A nanobody against a Lactococcus NUMOD-like domain

The surface this nanobody covers consists of a stretch of beta strand, neighbouring helices and the acidic tail of its target, a DNA endonuclease I-HmuI-like NUMOD-like domain-containing protein from Lactococcus.

Target sequence: MAWSKESREKQSNRFLNPFKVIDYRGEVIAVYKNSVQAEKDGFQSNAIRQVLNGRAKSHKGFTFERISVDEYLEYIGEE

Starting nanobody: EVQLLESGGGLVQPGGSLRLSCAASGRTFGIVKMAWFRQAPGKERELVSEIKRSGRTNYADSVKGRFTISRDNSKNTLYLQMNSLKPEDTAVYYCNAARRLGDAIFFYWGQGTLVTVSS

The predicted pose of the binder on its target:
Amino acid sequence: MAWSKESREKQSNRFLNPFKVIDYRGEVIAVYKNSVQAEKDGFQSNAIRQVLNGRAKSHKGFTFERISVDEYLEYIGEE
Amino acid sequence: EVQLLESGGGLVQPGGSLRLSCAASGRTFGIVKMAWFRQAPGKERELVSEIKRSGRTNYADSVKGRFTISRDNSKNTLYLQMNSLKPEDTAVYYCNAARRLGDAIFFYWGQGTLVTVSS
């Protein structure tokens, strides 16, 4: 049975662990759905998780902070 | 990417008015929200007002009834009309844009424009 685009998006959304990317100036420059999604932009998902969990101070000069699913959905949901 | 350029700041007496502008250029498709933030000396940057692509607006309580955010889509320009200015409105005002690319959001900041309210 072929997976629809909508079914794949629904399955992907069950892995929401969203976070902010914060640059050296302390400014938020991006929000990602999860750390795996950030790999397309050159981040390493394991390294992001180590910063988020307090096991590392930074990754590629950035820090990261988790956000709630509701906050992430507000960013994505333009009305 | 997206470039934001603020203008319209200056020195004004209490009770006066100013109109800030922010011209957006570059890859402006996908912008879902634009906003004004401000930062007073020794304080954290705070949201002043925002406007979504739908036209929906939001204001900080401290500026409600005095400030009006608006957007001219034909010119890709964001405005902040500031009336009944108070000394506590003194700050550097920053333009901000949120651009959605798929499941990610990217944020862009202008350089800021200084507003000083003083007698």

Numbering runs sequentially along each chain, without an antibody scheme. The structures, and every verdict on whether binding rises, falls or holds, come from computation rather than measurement.

At the outset, binder residues 103 to 107 of CDR3 lie along target residues 28 to 33, while CDR2 reaches the tail. Each trial makes swaps in the incumbent, the best binder so far, and is compared with it.

Trial 1. Q: Do Arg53Lys, Ser54Thr, Arg100Asn and Phe106Gly together reduce affinity? A: Yes, predicted affinity falls sharply. No reliable complex emerges. In the incumbent, Ser54 and Arg100 hydrogen-bond to the target backbone at Glu79 and Ile76 respectively, and Phe106 rests on target Ala30 and Tyr32. Glycine offers no side chain for that packing, but the swaps cannot be judged separately.

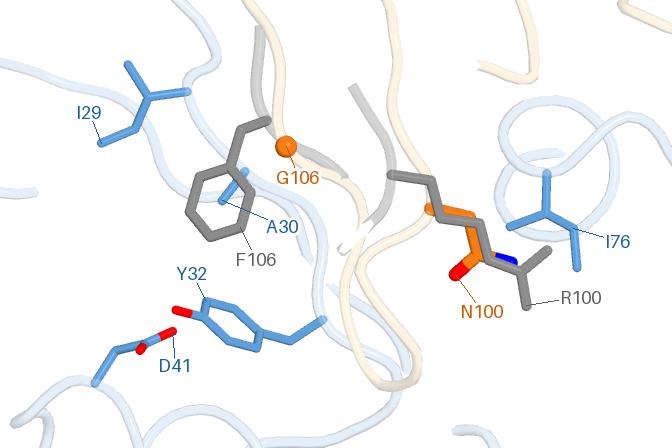
Phe106Gly and Arg100Asn near target Ala30, Tyr32 and Ile76, with old side chains gray, new ones orange and target residues blue. Throughout, dashed lines are the polar contacts of just the one model drawn; the description keeps to bonds found in a majority of the models.

Trial 2. Q: Does Val32Ile enhance affinity over the incumbent? A: No, predicted affinity is comparable. This CDR1 valine only grazes target Tyr75 and Glu78. The longer isoleucine settles against Glu78, apparently to little benefit, and is not kept.

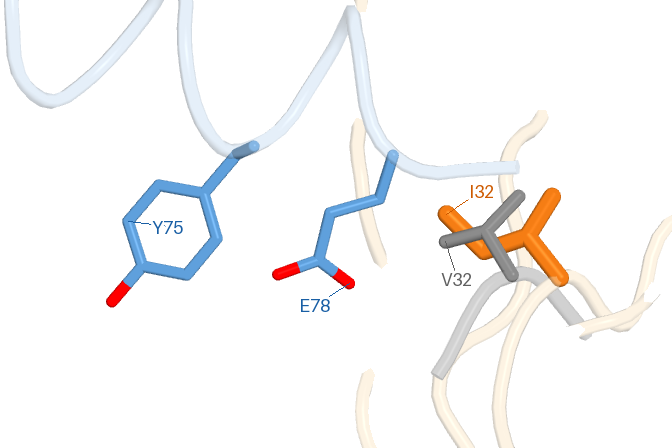
Val32Ile beside target Tyr75 and Glu78.

Trial 3. Q: Is combining Val32Ile, Ala104Thr, Ile105Val and Phe107Ala favourable? A: No, it is predicted to be strongly unfavourable. The binder's placement becomes uncertain. The incumbent's Phe107 covers target Val28 through Val31 and Tyr75, a largely hydrophobic patch. Alanine would leave much of it bare, a plausible cause, though not an isolated one.

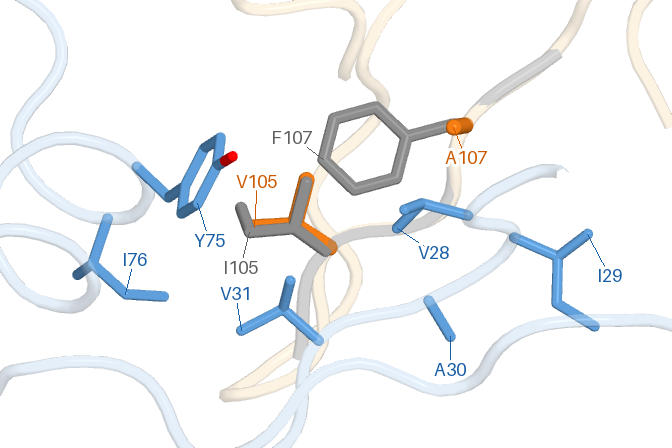
Phe107Ala and Ile105Val laid onto the incumbent's pose, near target Val28 to Val31, Tyr75 and Ile76.

Trial 4. Q: Should Asp103Asn with Phe107Tyr keep, gain or lose binding? A: It is expected to lose a great deal. The model finds no convincing arrangement. Asparagine lacks the charge behind Asp103's salt bridge to target Lys33, and tyrosine brings a hydroxyl to a greasy site. Either could be responsible.

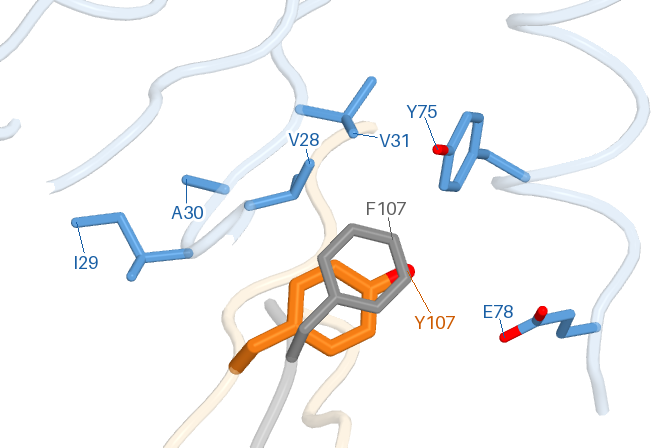
Phe107Tyr with target Val28 to Val31, Tyr75 and Glu78.

Trial 5. Q: Do Asp103Trp, Ala104Gly, Ile105Leu and Phe106Ile reduce affinity? A: Yes, computed affinity drops steeply. No dependable binding mode remains. The incumbent's Ile105 pairs its backbone with target Val31 and leans on Tyr75 and Ile76. Reshaping this whole segment may disturb that pairing, besides removing the aspartate's charge.

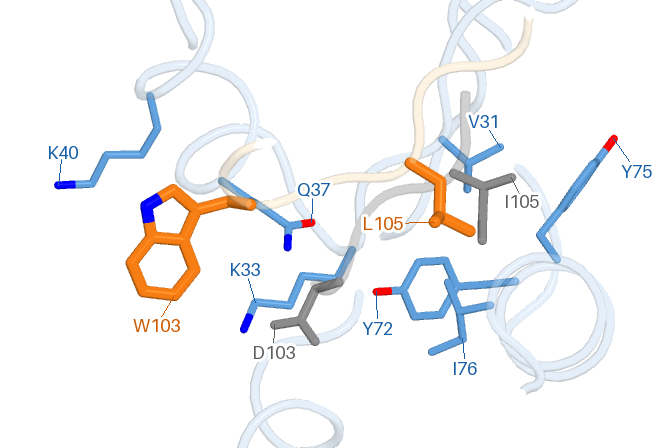
Ile105Leu and Asp103Trp near target Val31, Lys33, Tyr72, Tyr75 and Ile76.

Trial 6. Q: Does Arg53Ile enhance affinity over the incumbent? A: No, predicted affinity is diminished. Arg53, in CDR2, has no lasting partner, and isoleucine merely brushes target Glu79, so contacts do not explain the loss. Perhaps positive charge helps near the acidic tail.

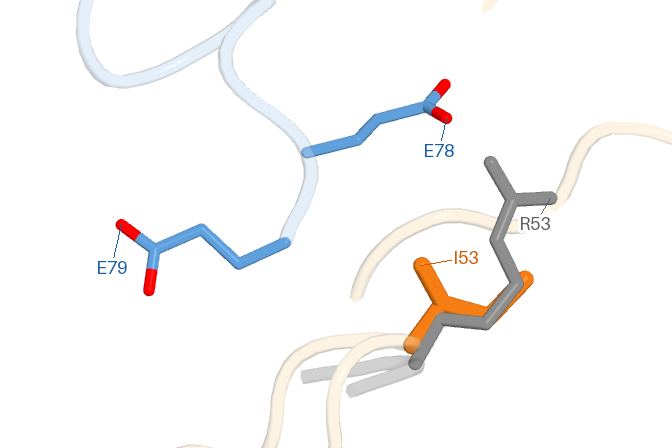
Arg53Ile beside target Glu78 and Glu79.

Trial 7. Q: Is Phe107Pro a favourable swap? A: No, it is computed to be highly unfavourable. The complex cannot be placed with confidence. Phe107 pairs its backbone with target Ile29. Proline has no amide hydrogen to donate and restricts the chain, so it probably spoils both strand pairing and side-chain packing.

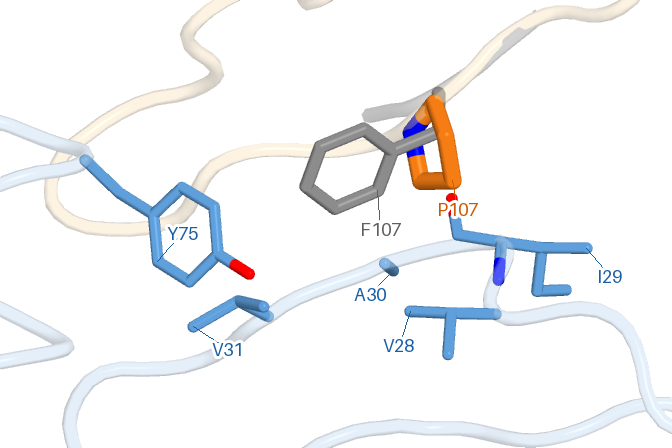
Phe107Pro laid onto the incumbent's pose, with target Val28 to Val31 and Tyr75.

Trial 8. Q: Will Ser54Gly, Arg56Leu, Arg100His and Ile105Thr keep, gain or lose binding? A: A heavy loss is predicted. No trustworthy structure results. Binder Arg56 has no regular contact to lose, but the other swaps remove Ser54's hydroxyl, shorten Arg100's reach and put a polar group by target Tyr75 and Ile76. Their shares are unknown.

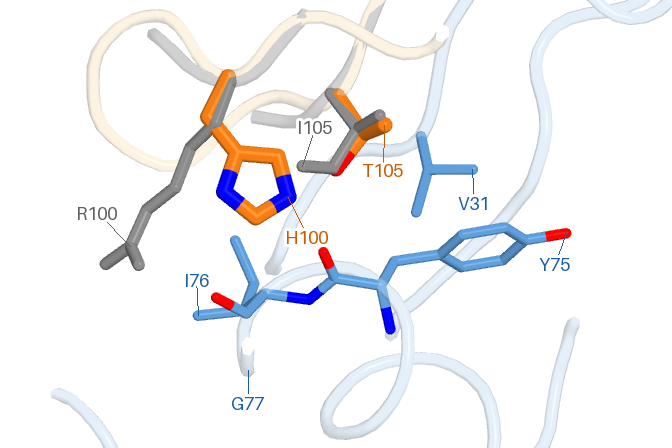
Ile105Thr and Arg100His laid onto the incumbent's pose, near target Val31, Tyr75, Ile76 and Gly77.

Trial 9. Q: Do Val32Ile and Phe106Tyr reduce affinity? A: No, predicted affinity increases. Tyr106 still lies on target Ala30 and trades packing on Tyr32 for packing and a hydrogen bond with Asp41. Binder Ile32 meets target Tyr75 and Glu78, and Arg53 meets Glu79, while Ile105 leaves Ile76. Since Val32Ile alone is neutral, the new hydroxyl is the likelier source of the gain. Both swaps enter the incumbent.

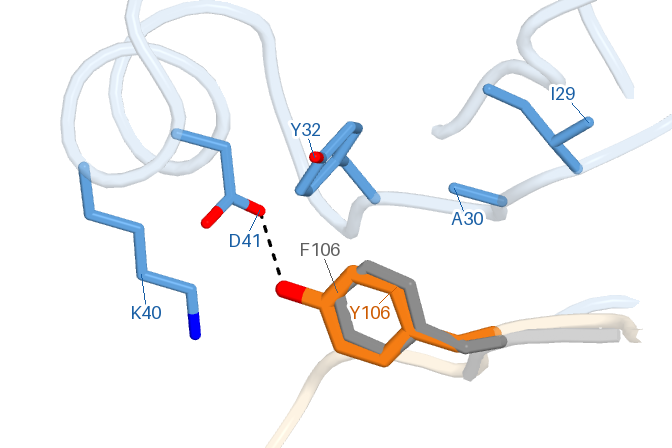
Phe106Tyr with target Ala30, Tyr32, Lys40 and Asp41.

Trial 10. Q: Do Arg100Gln, Leu101His, Tyr106Asp and Phe107Gly enhance affinity? A: No, modelled affinity is greatly diminished. The binding geometry is unresolved. Leu101 only skims target Lys40, so the aromatic losses seem more serious: glycine would uncover the hydrophobic patch, and aspartate could repel target Asp41.

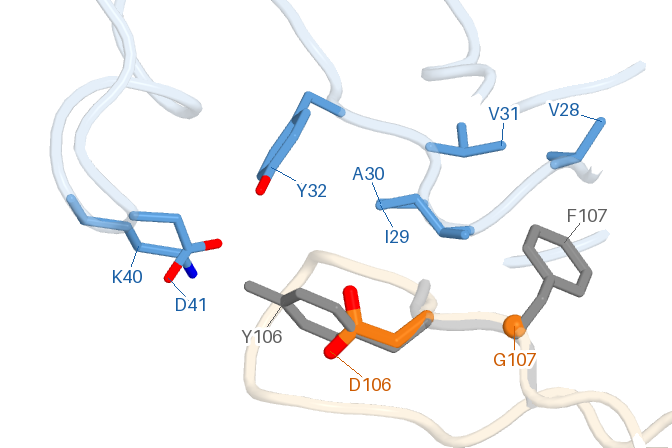
Phe107Gly and Tyr106Asp laid onto the incumbent's pose, near target Val28 to Tyr32, Lys40 and Asp41.

Trial 11. Q: Is Ala104Thr a favourable swap? A: Yes, it is predicted to be favourable. Threonine preserves alanine's contact with target Tyr32 and adds packing and a hydrogen bond with Lys40. A small side chain with both methyl and hydroxyl seems to suit this mixed surface, although binder Asp103 loses a backbone hydrogen bond to target Gln37. Thr104 joins the incumbent.

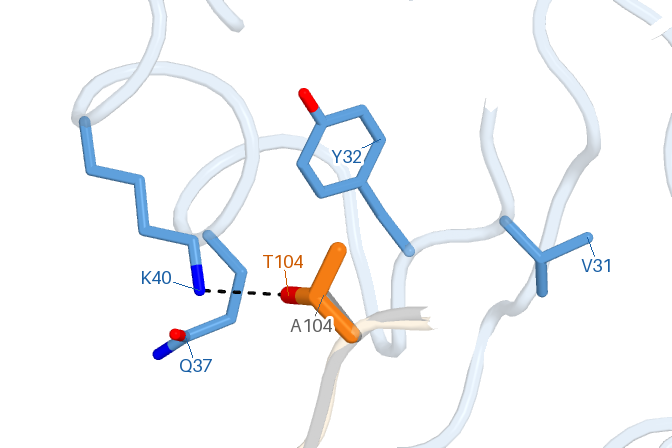
Ala104Thr with target Val31, Tyr32, Gln37 and Lys40.

Trial 12. Q: Should Thr104Ser with Ile105Thr keep, gain or lose binding? A: It is expected to lose substantially. No credible pose is found. Serine retains a hydroxyl but sheds a methyl near target Tyr32 and Lys40, while Thr105 makes the contact with target Tyr75 more polar. Both may weaken packing.

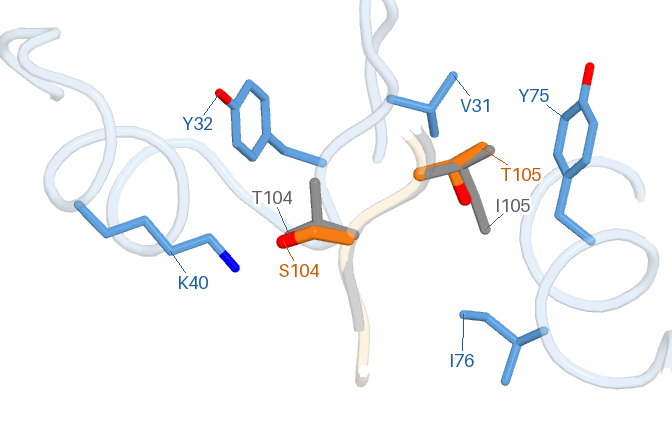
Ile105Thr and Thr104Ser laid onto the incumbent's pose, near target Val31, Tyr32, Lys40 and Tyr75.

Trial 13. Q: Do Arg100Tyr, Leu101Asn, Ile105Val and Phe107Tyr reduce affinity? A: Yes, predicted affinity falls a long way. Strand pairing survives, but binder positions 32, 105 and 107 all lose their packing on target Tyr75. Tyr100 touches target Ile76 without arginine's hydrogen bond, and Asn101 finds no partner. Binder Asp103 gains a salt bridge to target Lys40 but gives up packing on Lys33 and its bond to Tyr72. Backbone pairing alone seems insufficient.

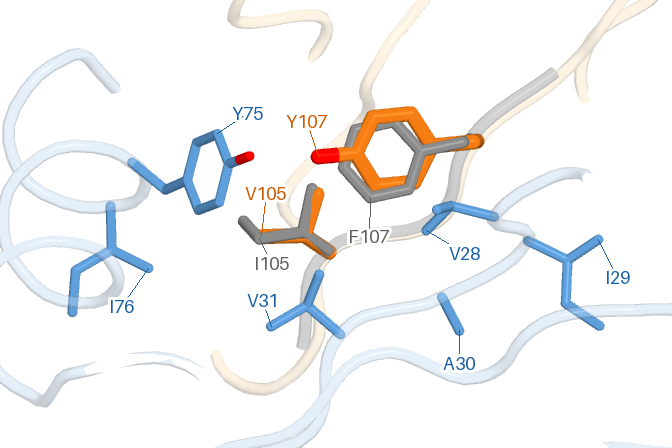
Phe107Tyr and Ile105Val with target Val28 to Val31, Tyr75 and Ile76.

Trial 14. Q: Does Arg100Lys enhance affinity over the incumbent? A: No, computed affinity is comparable. Lysine reproduces arginine's packing and hydrogen bond at target Ile76, suggesting that either long, positive side chain serves. Arg100 stays.

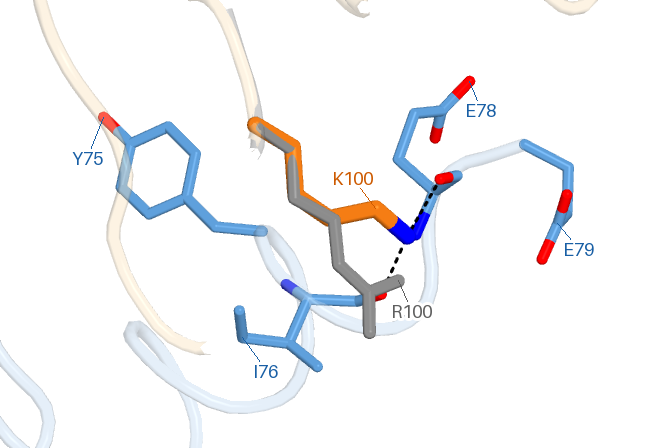
Arg100Lys with target Tyr75, Ile76, Glu78 and Glu79.

Trial 15. Q: Is Thr104Gln a favourable swap? A: No, it is predicted to be unfavourable. Glutamine keeps target Tyr32 and bonds to the backbone of Val31, but abandons Lys40. Binder Asp103 gains hydrogen bonds to target Gln37, yet these apparently cannot replace threonine's compact fit.

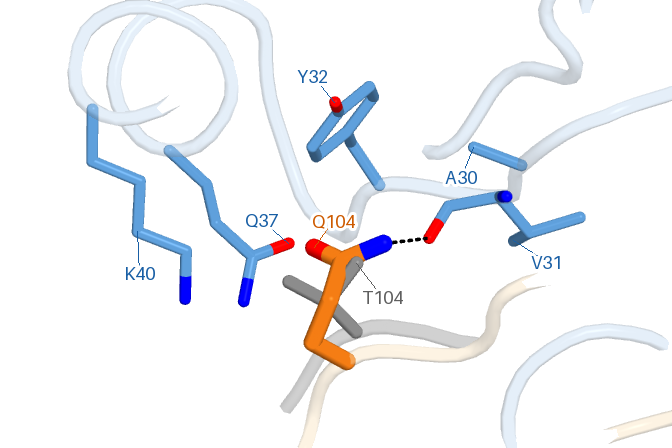
Thr104Gln with target Val31, Tyr32, Gln37 and Lys40.

Trial 16. Q: Will Phe29Asp, Ala98Asn, Ile105Val and Phe107Leu keep, gain or lose binding? A: A gain is predicted. Leu107 retains the strand pairing and the hydrophobic patch, except for target Val31. Val105 stays paired with Val31 and rests on both Tyr75 and Ile76. Binder Asp29 remains out of contact, and Asn98 just grazes target Tyr75. Binder Ile32 loses packing on Tyr75, and Arg53 a bond to target Glu79. Valine fails to pack on Tyr75 in trial 13, so its fit probably depends on its neighbours. No single swap can be credited, and all enter the incumbent.

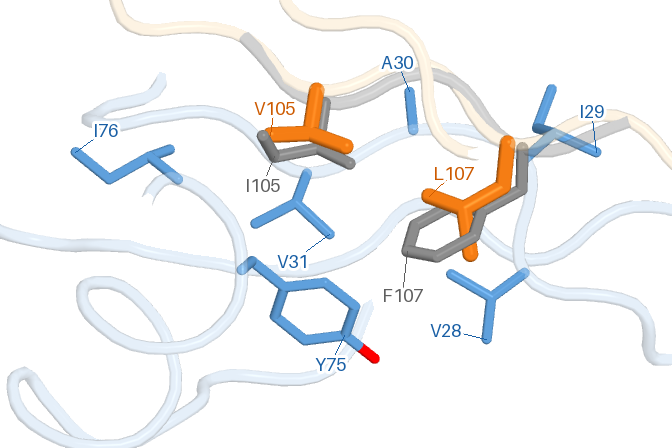
Phe107Leu and Ile105Val with target Val28 to Val31, Tyr75 and Ile76.

Trial 17. Q: Do Ile32Leu, Asp103Ser, Thr104Arg and Tyr106Val reduce affinity? A: Yes, modelled affinity decreases greatly. Arg104 forms a salt bridge with target Asp41 and Leu32 packs on Ile76, but Ser103 loses the bridge to target Lys33, and Val106 hardly reaches the strand. The hydrogen bonds from threonine to target Lys40 and tyrosine to Asp41 vanish, and binder Val105 leaves target Tyr75. The losses seem to outweigh the new contacts.

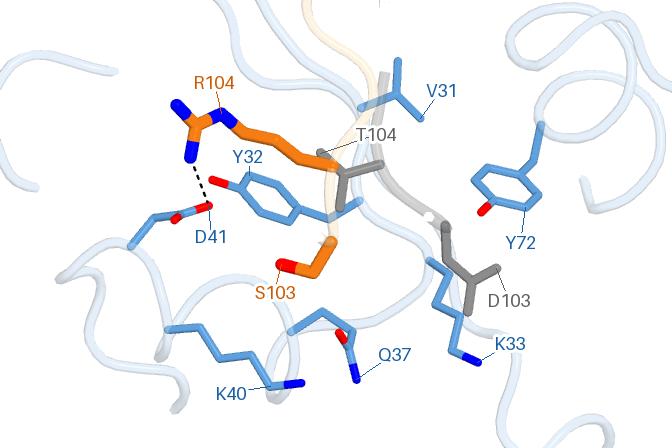
Thr104Arg and Asp103Ser with target Tyr32, Lys33, Gln37, Lys40 and Asp41.

The best design overall comes from trial 16 and carries Phe29Asp, Val32Ile, Ala98Asn, Ala104Thr, Ile105Val, Phe106Tyr and Phe107Leu. It is predicted to bind far better than the starting nanobody, with a confidently modelled interface.

Final nanobody: EVQLLESGGGLVQPGGSLRLSCAASGRTDGIIKMAWFRQAPGKERELVSEIKRSGRTNYADSVKGRFTISRDNSKNTLYLQMNSLKPEDTAVYYCNANRRLGDTVYLYWGQGTLVTVSS

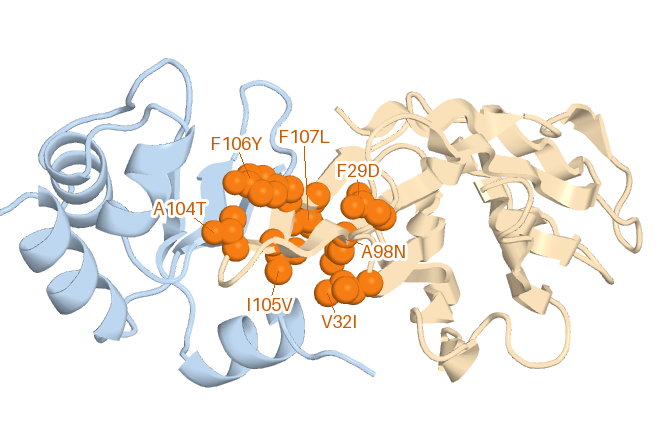
The final complex, with the target pale blue, the binder pale orange and side chains that differ from the start as orange spheres.

What does this target want from a binder? The predictions favour a CDR3 that pairs its backbone with target Ile29 and Val31, with hydrophobic side chains at 105 and 107 covering the strand and Tyr75; valine and leucine serve in the best design. They favour tyrosine at 106 for target Asp41, threonine at 104 for Tyr32 and Lys40, aspartate at 103 for Lys33, and arginine or lysine at 100 for Ile76. Around this core, binder Ser54 holds target Glu79, while framework Arg45 and Trp109 meet Glu27.

The predictions argue against proline at 107, glutamine at 104 and isoleucine at 53. Tiny side chains at 106 or 107, tyrosine at 107, threonine at 105 and an uncharged residue at 103 also look risky, though each is tried only alongside other swaps.